The target was a DNA-binding protein from Sphingomonadales, or possibly one domain of it, with the sequence: MSTQRLTQVEPAVVNKMAAMLKSQKPEVIQNHFGIGLNTWVKLREGKAIRHSVAVRLLQRLQKDELI

The starting binder was a 123-residue nanobody with the sequence: EVQLVESGGGLVKPGGSLRLSCAASGRTFGIATMAWFRQAPGKEREFVSAIRYDGSTDYADSVKGRFTISRDNAKNSLYLQMNSLRAEDTAVYYCAASFLISLEGYDPSDFYWGQGTLVTVSS

Predicted complex (target, then binder):
């Protein structure tokens, strides 16, 4: 059985995301980035998240021209 | 969107030097990890060097002490200074960028890629 792949999002990307938020309430985070609070906390702590989640997040950020 | 264009490749004798450049376009060059990979004929692309947004660097063991990576965020440019070149360094060199950091090594699938520039080290 394969292990789920984990990856870290560049801290500079996460810092840019944080700067875009008026608040860090779950609904604001979901609305801006399409992720849950637990994922957001992991990102802010520099922890690895599931690779599929990271790729989707980056695709969204690029589509929205935020990165 | 990230677009990457390499230059500076060419023919050089063993022991010689070359400086590769990569011009990047895009809104956020300064927040990505930038890297060089290379691909020799018949082989898979292999990691050469990376420089992170904070300026920290990594090198493959085979190039440590001979190659130096650097970036100029004001010019959206990445460089690779290659000294003491050997025949084994012959390859197409690729500029690459990623917004992801692998937990172990540098995974080629996480990068945006340039077209490559050929470096030939031969007598």
């Amino acid at each position: 059985m394969s292990t789920q792949r984990l990856t870290q999002v560049e801290p500079a990307v996460v810092n840019k995301m944080a700067a875009m938020l008026k608040s860090q309430k779950p609904e604001v985070i979901q609305n801006h980035f399409g992720i849950g609070l637990n994922t957001w906390v992991k990102l802010r702590e520099g922890k690895a998240i599931r690779h599929s989640v990271a790729v989707r997040l980056l695709q969204r950020l690029q589509k929205d021209e935020l990165i | 969107e990230v677009q990457l264009v390499e230059s500076g490749g060419g023919l050089v004798k063993p022991g010689g030097s070359l400086r590769l450049s990569c011009a990047a376009s895009g809104r956020t060059f300064g927040i990505a990890t930038m890297a060089w990979f290379r691909q020799a004929p018949g082989k898979e692309r292999e990691f050469v060097s990376a420089i992170r947004y904070d300026g920290s660097t990594d090198y493959a063991d085979s190039v440590k002490g001979r190659f130096t990576i650097s970036r100029d965020n004001a010019k959206n440019s990445l460089y690779l200074q290659m000294n003491s070149l050997r025949a084994e360094d012959t390859a197409v060199y690729y500029c690459a960028a990623s917004f992801l950091i692998s937990l172990e090594g540098y995974d080629p699938s996480d990068f945006y890629w340039g077209q490559g520039t050929l470096v030939t080290v031969s007598s």

Both chains were numbered sequentially, without an antibody numbering scheme. All structures and binding effects described here came from computation rather than measurement.

The site comprised a target loop running from R5 to E10 and a neighbouring, largely nonpolar surface formed by helical residues A12, V13 and L58 and the terminal I67. The binder's CDR3 lay along the loop, making backbone hydrogen bonds through F99 and I101, while CDR1 and CDR2 gathered around target A12. Each mutant was made from, and compared with, the best design at that point, termed the template.

The predicted affinity of the L100→F mutant came out far behind that of the template. In CDR3, the leucine had rested against target T7, V9 and L58, whereas with phenylalanine the binder could not be placed reliably. The space between loop and helix probably suited a branched aliphatic side chain better than a larger, rigid ring. Leucine was retained.

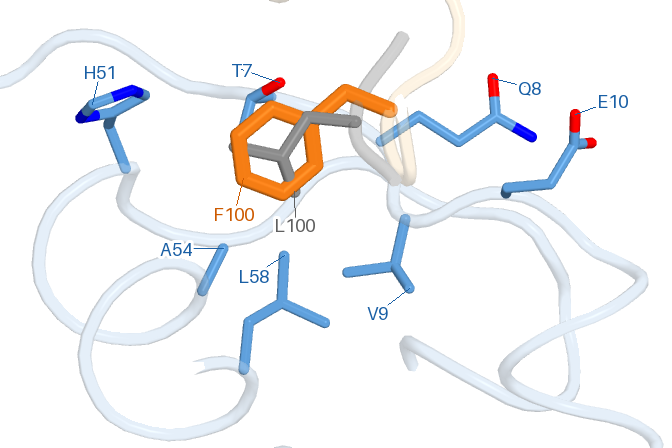
L100→F is shown near target T7, V9 and L58, with the old side chain in gray, the new one in orange and target residues in blue. Here and below, any dashes link polar atoms that lie close in one sampled model; the discussion ignores those that don't recur across predictions.

The Y53→Q mutant was predicted to engage the target about as strongly as the template did. This CDR2 tyrosine had contacted target P11 and A12, and glutamine kept only the contact with A12. The ring's contact with the proline therefore seemed to contribute little, and the template was left unchanged.

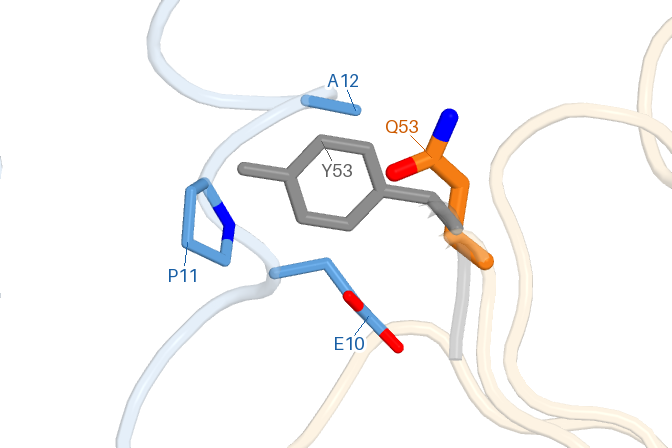
Y53→Q is shown beside target E10, P11 and A12.

When the binder was altered by I31→W, its modelled grip loosened. The CDR1 isoleucine had lain against target A12, V13 and I67; tryptophan kept A12 and I67 and reached K16, but lost V13. The broad indole may have fitted this nonpolar patch less closely than an aliphatic chain, and it was not adopted.

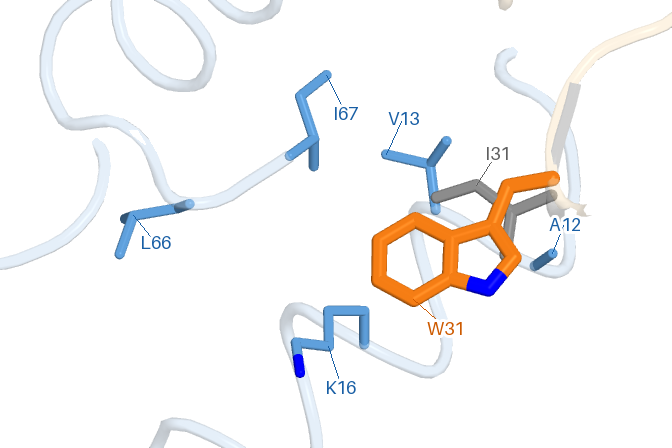
I31→W is shown among target A12, V13, K16 and I67.

The change D107→Y was computed to stabilize binding. It replaced a salt bridge between CDR3 and target R5 with packing against the same arginine. An aromatic ring can lie along an arginine side chain, while an exposed salt bridge often yields little once the cost of shedding water is paid, which may explain the gain. This mutant became the template.

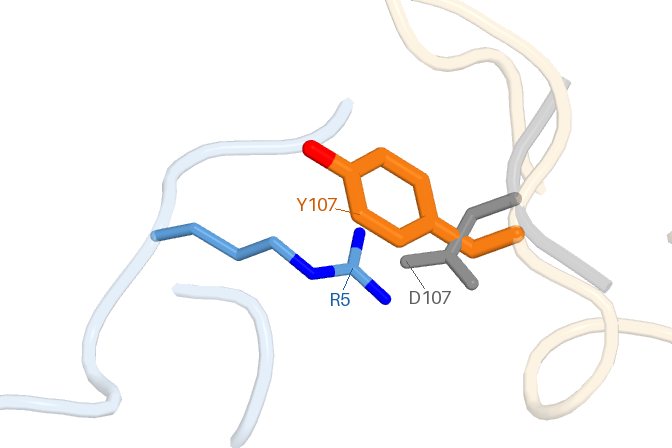
D107→Y is shown next to target R5.

The Y112→W mutant was classed by prediction as affinity-reducing. At the end of CDR3, tyrosine had both packed against and hydrogen-bonded to target Q62, which tryptophan only grazed. Elsewhere, binder L100 lost target V9 and binder I31 gained target K16. The larger ring apparently gave up a useful polar contact and shifted the interface, so Y112 stayed.

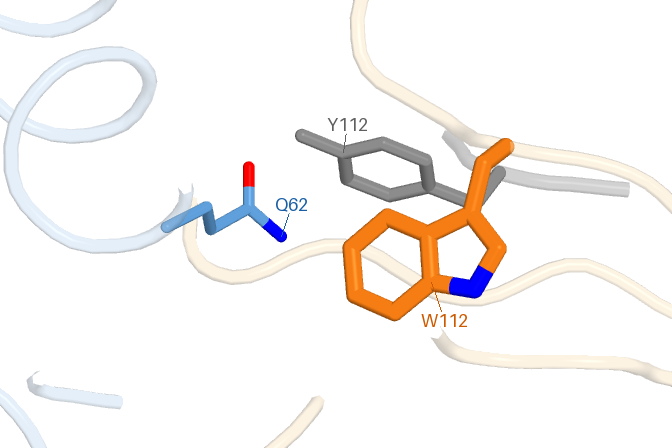
Y112→W is shown next to target Q62.

With I31→M and I101→N together, predicted affinity came out ahead of the template's. Methionine preserved the CDR1 contacts with target A12, V13 and I67 and added K16, as a long, flexible chain might. In CDR3, asparagine kept the backbone hydrogen bonds to target T7 and Q8, and exchanged packing against Q8 and E10 for hydrogen bonds to both. This mutant alone could not apportion the gain, and both changes were carried forward.

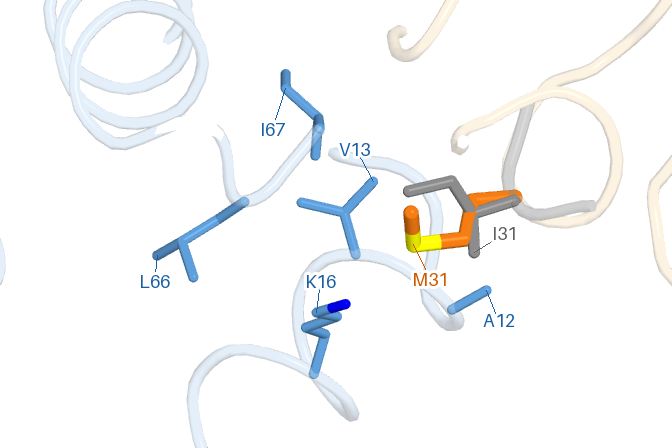
I31→M is shown among target A12, V13, K16 and I67.

The mutant carrying A32→Y and L100→Y was predicted to engage the target far less strongly than the template did. Binder A32, in CDR1, had scarcely reached target E10, while L100 had sat against target T7, V9 and L58. No dependable arrangement of the complex emerged, and the pair was discarded. Crowding at position 100 would agree with the result for L100→F, although the added bulk at position 32 could also have contributed.

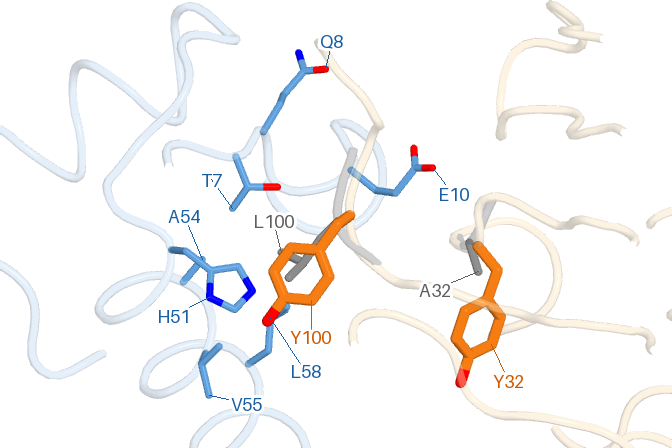
L100→Y and A32→Y are shown with target T7, E10, H51 and L58.

Altering the binder by M31→I and F99→G greatly loosened its predicted grip and left its position on the target uncertain. F99 in CDR3 had joined the two parts of the site, pairing its backbone with target E10 and laying its ring against V13, L58 and I67. Since isoleucine at position 31 had been compatible with a defined complex earlier, the likelier cause was glycine, which removed the ring and made the backbone more flexible. Neither change was kept.

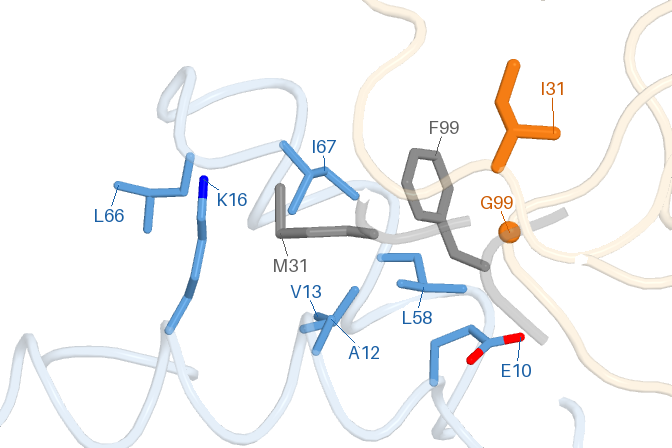
F99→G and M31→I are shown with target E10, V13, K16, L58 and I67.

The reversion Y107→D was computed to destabilize binding. The salt bridge to target R5 returned in place of the tyrosine's packing, yet again appeared to be the less useful interaction. The preference for tyrosine thus persisted alongside binder M31 and N101, and Y107 remained.

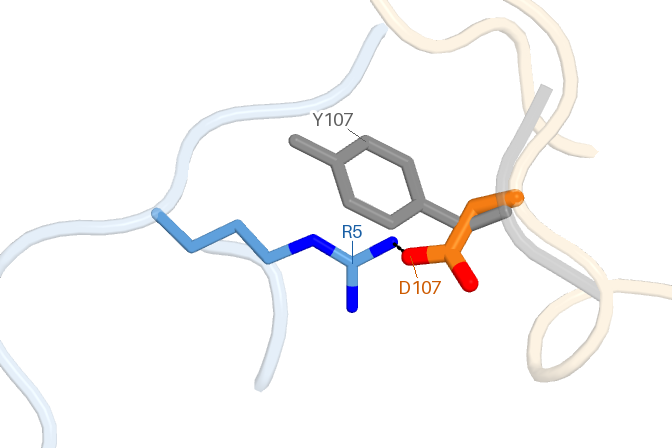
Y107→D is shown beside target R5.

The mutant combining Y53→K and N101→D was classed as strongly affinity-reducing in the model. Lysine made only glancing contact with target A12, against which tyrosine had packed. Aspartate kept the backbone pairing with target Q8 but lost the asparagine's other hydrogen bonds and brought a negative charge close to target E10. Binder T33 also lost its backbone hydrogen bond to that glutamate. Charge repulsion was a plausible cause, though it was not separated from the effect of the lysine, and both changes were dropped.

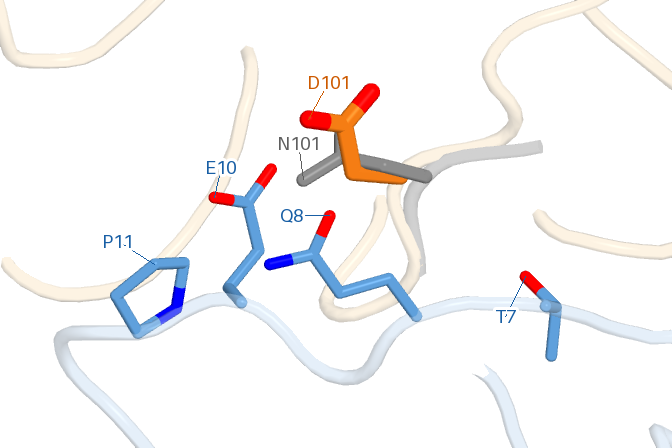
N101→D is shown alongside target T7, Q8, E10 and P11.

Set against the template, the predicted affinity of N101→V came out behind. Valine maintained the backbone hydrogen bonds to target T7 and Q8, but its side chain simply rested against E10, where asparagine had hydrogen-bonded to Q8 and E10. A short nonpolar side chain may have offered too little packing to make up for those bonds. Asparagine was retained.

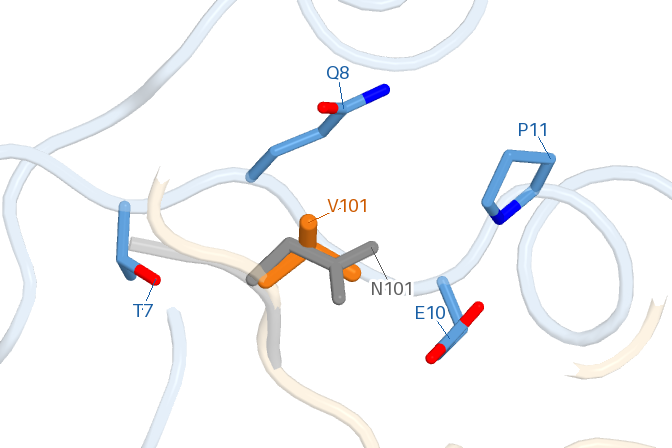
N101→V is shown alongside target T7, Q8, E10 and P11.

With R27→L and F99→I, the binder was expected to engage the target much less strongly than the template did, and no binding mode could be assigned with confidence. R27 in CDR1 had hydrogen-bonded to the backbone of target E65 and lain against E65 and I67. A leucine side chain could not supply that bond, and isoleucine at position 99 may have been unable to span target V13, L58 and I67. Either loss could have been responsible, and the template stood.

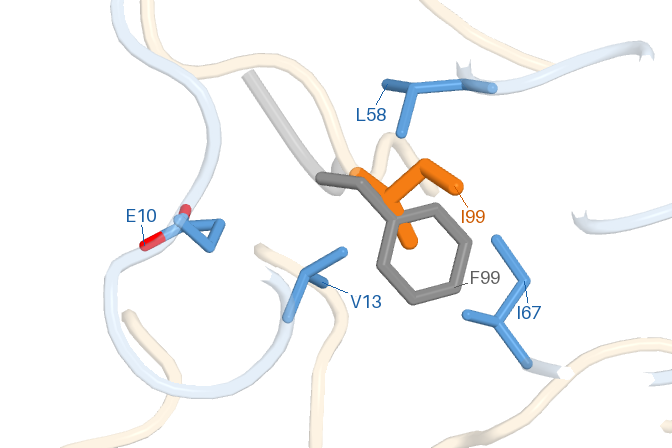
F99→I is shown among target E10, V13, L58 and I67.

The binder was next altered by T33→H and Y107→S, and its modelled grip was greatly loosened. T33 in CDR1 had held target E10 through both backbone and side-chain hydrogen bonds, whereas histidine hardly met it. Serine likewise kept little of the tyrosine's contact with target R5. New packing between binder D110 and target H51 evidently did not compensate for weakening the hold on both ends of the loop, and the mutant was set aside.

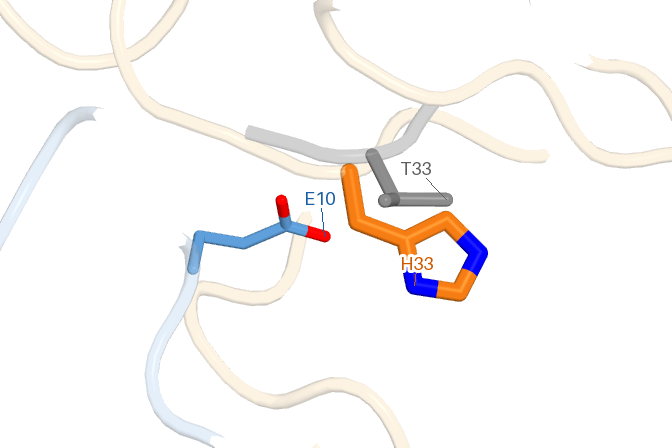
T33→H is shown next to target E10.

The paired changes N101→V and D110→S were computed to be strongly destabilizing for binding, and gave no trustworthy model of the complex. D110 in CDR3 had formed a salt bridge with target R5 and a hydrogen bond to H51. Because N101→V alone had been less damaging, the further loss suggested that the aspartate mattered, at least in the presence of V101; the shorter, neutral serine could not replace its charge. Neither change was adopted.

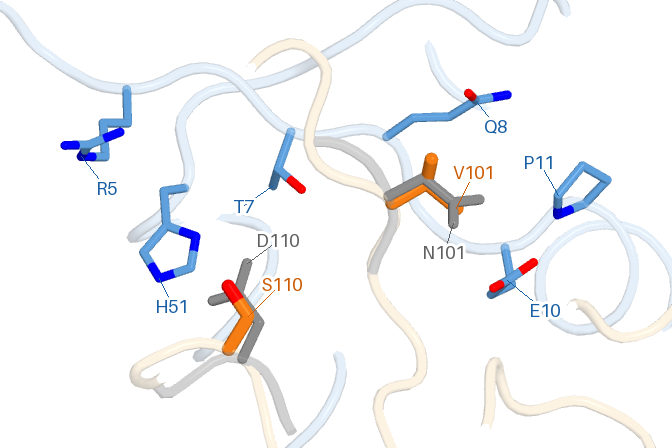
N101→V and D110→S are shown with target R5, Q8, E10 and H51.

Prediction classed the F99→L mutant as affinity-reducing. Leucine preserved the backbone pairing with target E10 and the contacts with V13 and L58, but no longer reached I67. Hydrophobic character alone therefore seemed insufficient, with the reach of the ring needed to cover the whole patch. Phenylalanine was kept.

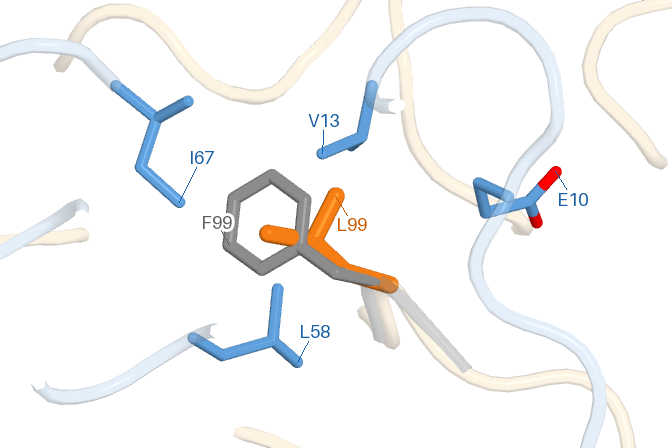
F99→L is shown among target E10, V13, L58 and I67.

The predicted affinity of L103→V came out roughly even with the template's. This CDR3 leucine had only brushed target A48, and valine made no persistent contact with the target. Binder Y53 also lost its packing against target A12 at no evident cost. Both positions appeared peripheral, and the template was not replaced.

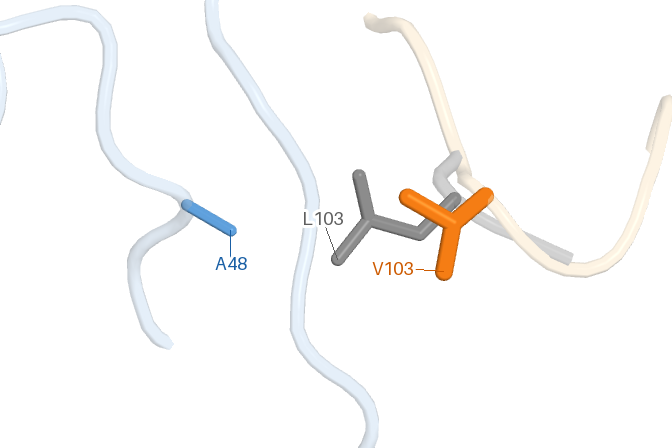
L103→V is shown near target A48.

The mutant bearing T33→F and Y107→H was predicted to engage the target less strongly than the template did. Phenylalanine lay against target E10 without the threonine's hydrogen bonds, histidine continued to pack against target R5, and binder R27 gained a salt bridge with target E65. The retained packing may explain why the loss was milder than with T33→H and Y107→S, but the individual effects were unresolved. Neither change was carried forward.

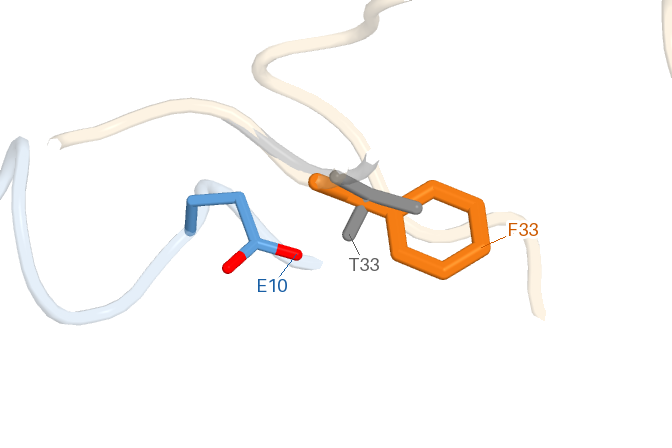
T33→F is shown next to target E10.

When the binder was altered by N101→I, its predicted grip stayed about as it was, and the template was retained. Isoleucine kept the backbone hydrogen bonds to target T7 and Q8 and packed against E10, so the asparagine's side-chain hydrogen bonds were apparently replaceable. The earlier gain from I31→M with I101→N therefore probably owed most to methionine. Valine had made the same contacts as isoleucine yet fared worse, a difference that the contacts did not explain.

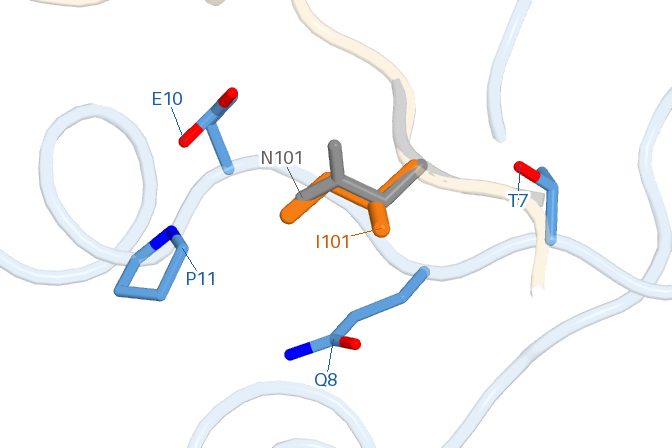
N101→I is shown alongside target T7, Q8, E10 and P11.

The best design overall carried I31→M, I101→N and D107→Y. It was predicted to bind far better than the starting nanobody, although its interface was modelled with only moderate confidence. Its sequence was: EVQLVESGGGLVKPGGSLRLSCAASGRTFGMATMAWFRQAPGKEREFVSAIRYDGSTDYADSVKGRFTISRDNAKNSLYLQMNSLRAEDTAVYYCAASFLNSLEGYYPSDFYWGQGTLVTVSS

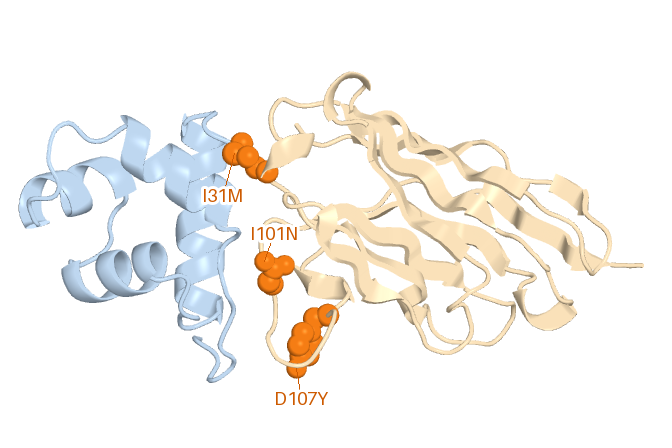
The whole final complex is shown with the target in pale blue, the binder in pale orange and the side chains that differ from the start as orange spheres.

Taken together, the predictions favored a binder whose CDR3 backbone paired with the target loop at Q8 and E10 while its side chains covered the adjoining nonpolar surface. They favored phenylalanine at binder position 99, spanning target V13, L58 and I67, and leucine at position 100, against target T7, V9 and L58. A flexible methionine at position 31 best suited the patch around target A12, V13 and K16. Target R5 was best served by tyrosine packing from position 107 together with a salt bridge from binder D110. Near target E10, asparagine and isoleucine did about equally well at position 101, and a small hydrogen-bonding threonine appeared preferable at position 33, although the evidence for T33 and D110 came only from paired changes.

The predictions disfavored smaller side chains at binder position 99, aromatic rings at 100, valine at 101, aspartate at 107 and tryptophan at 31 or at 112, where tyrosine hydrogen-bonded to target Q62. Less directly, they also argued against a negative charge beside target E10. Positions 53 and 103 tolerated glutamine and valine, respectively, and appeared to offer the most room for variation.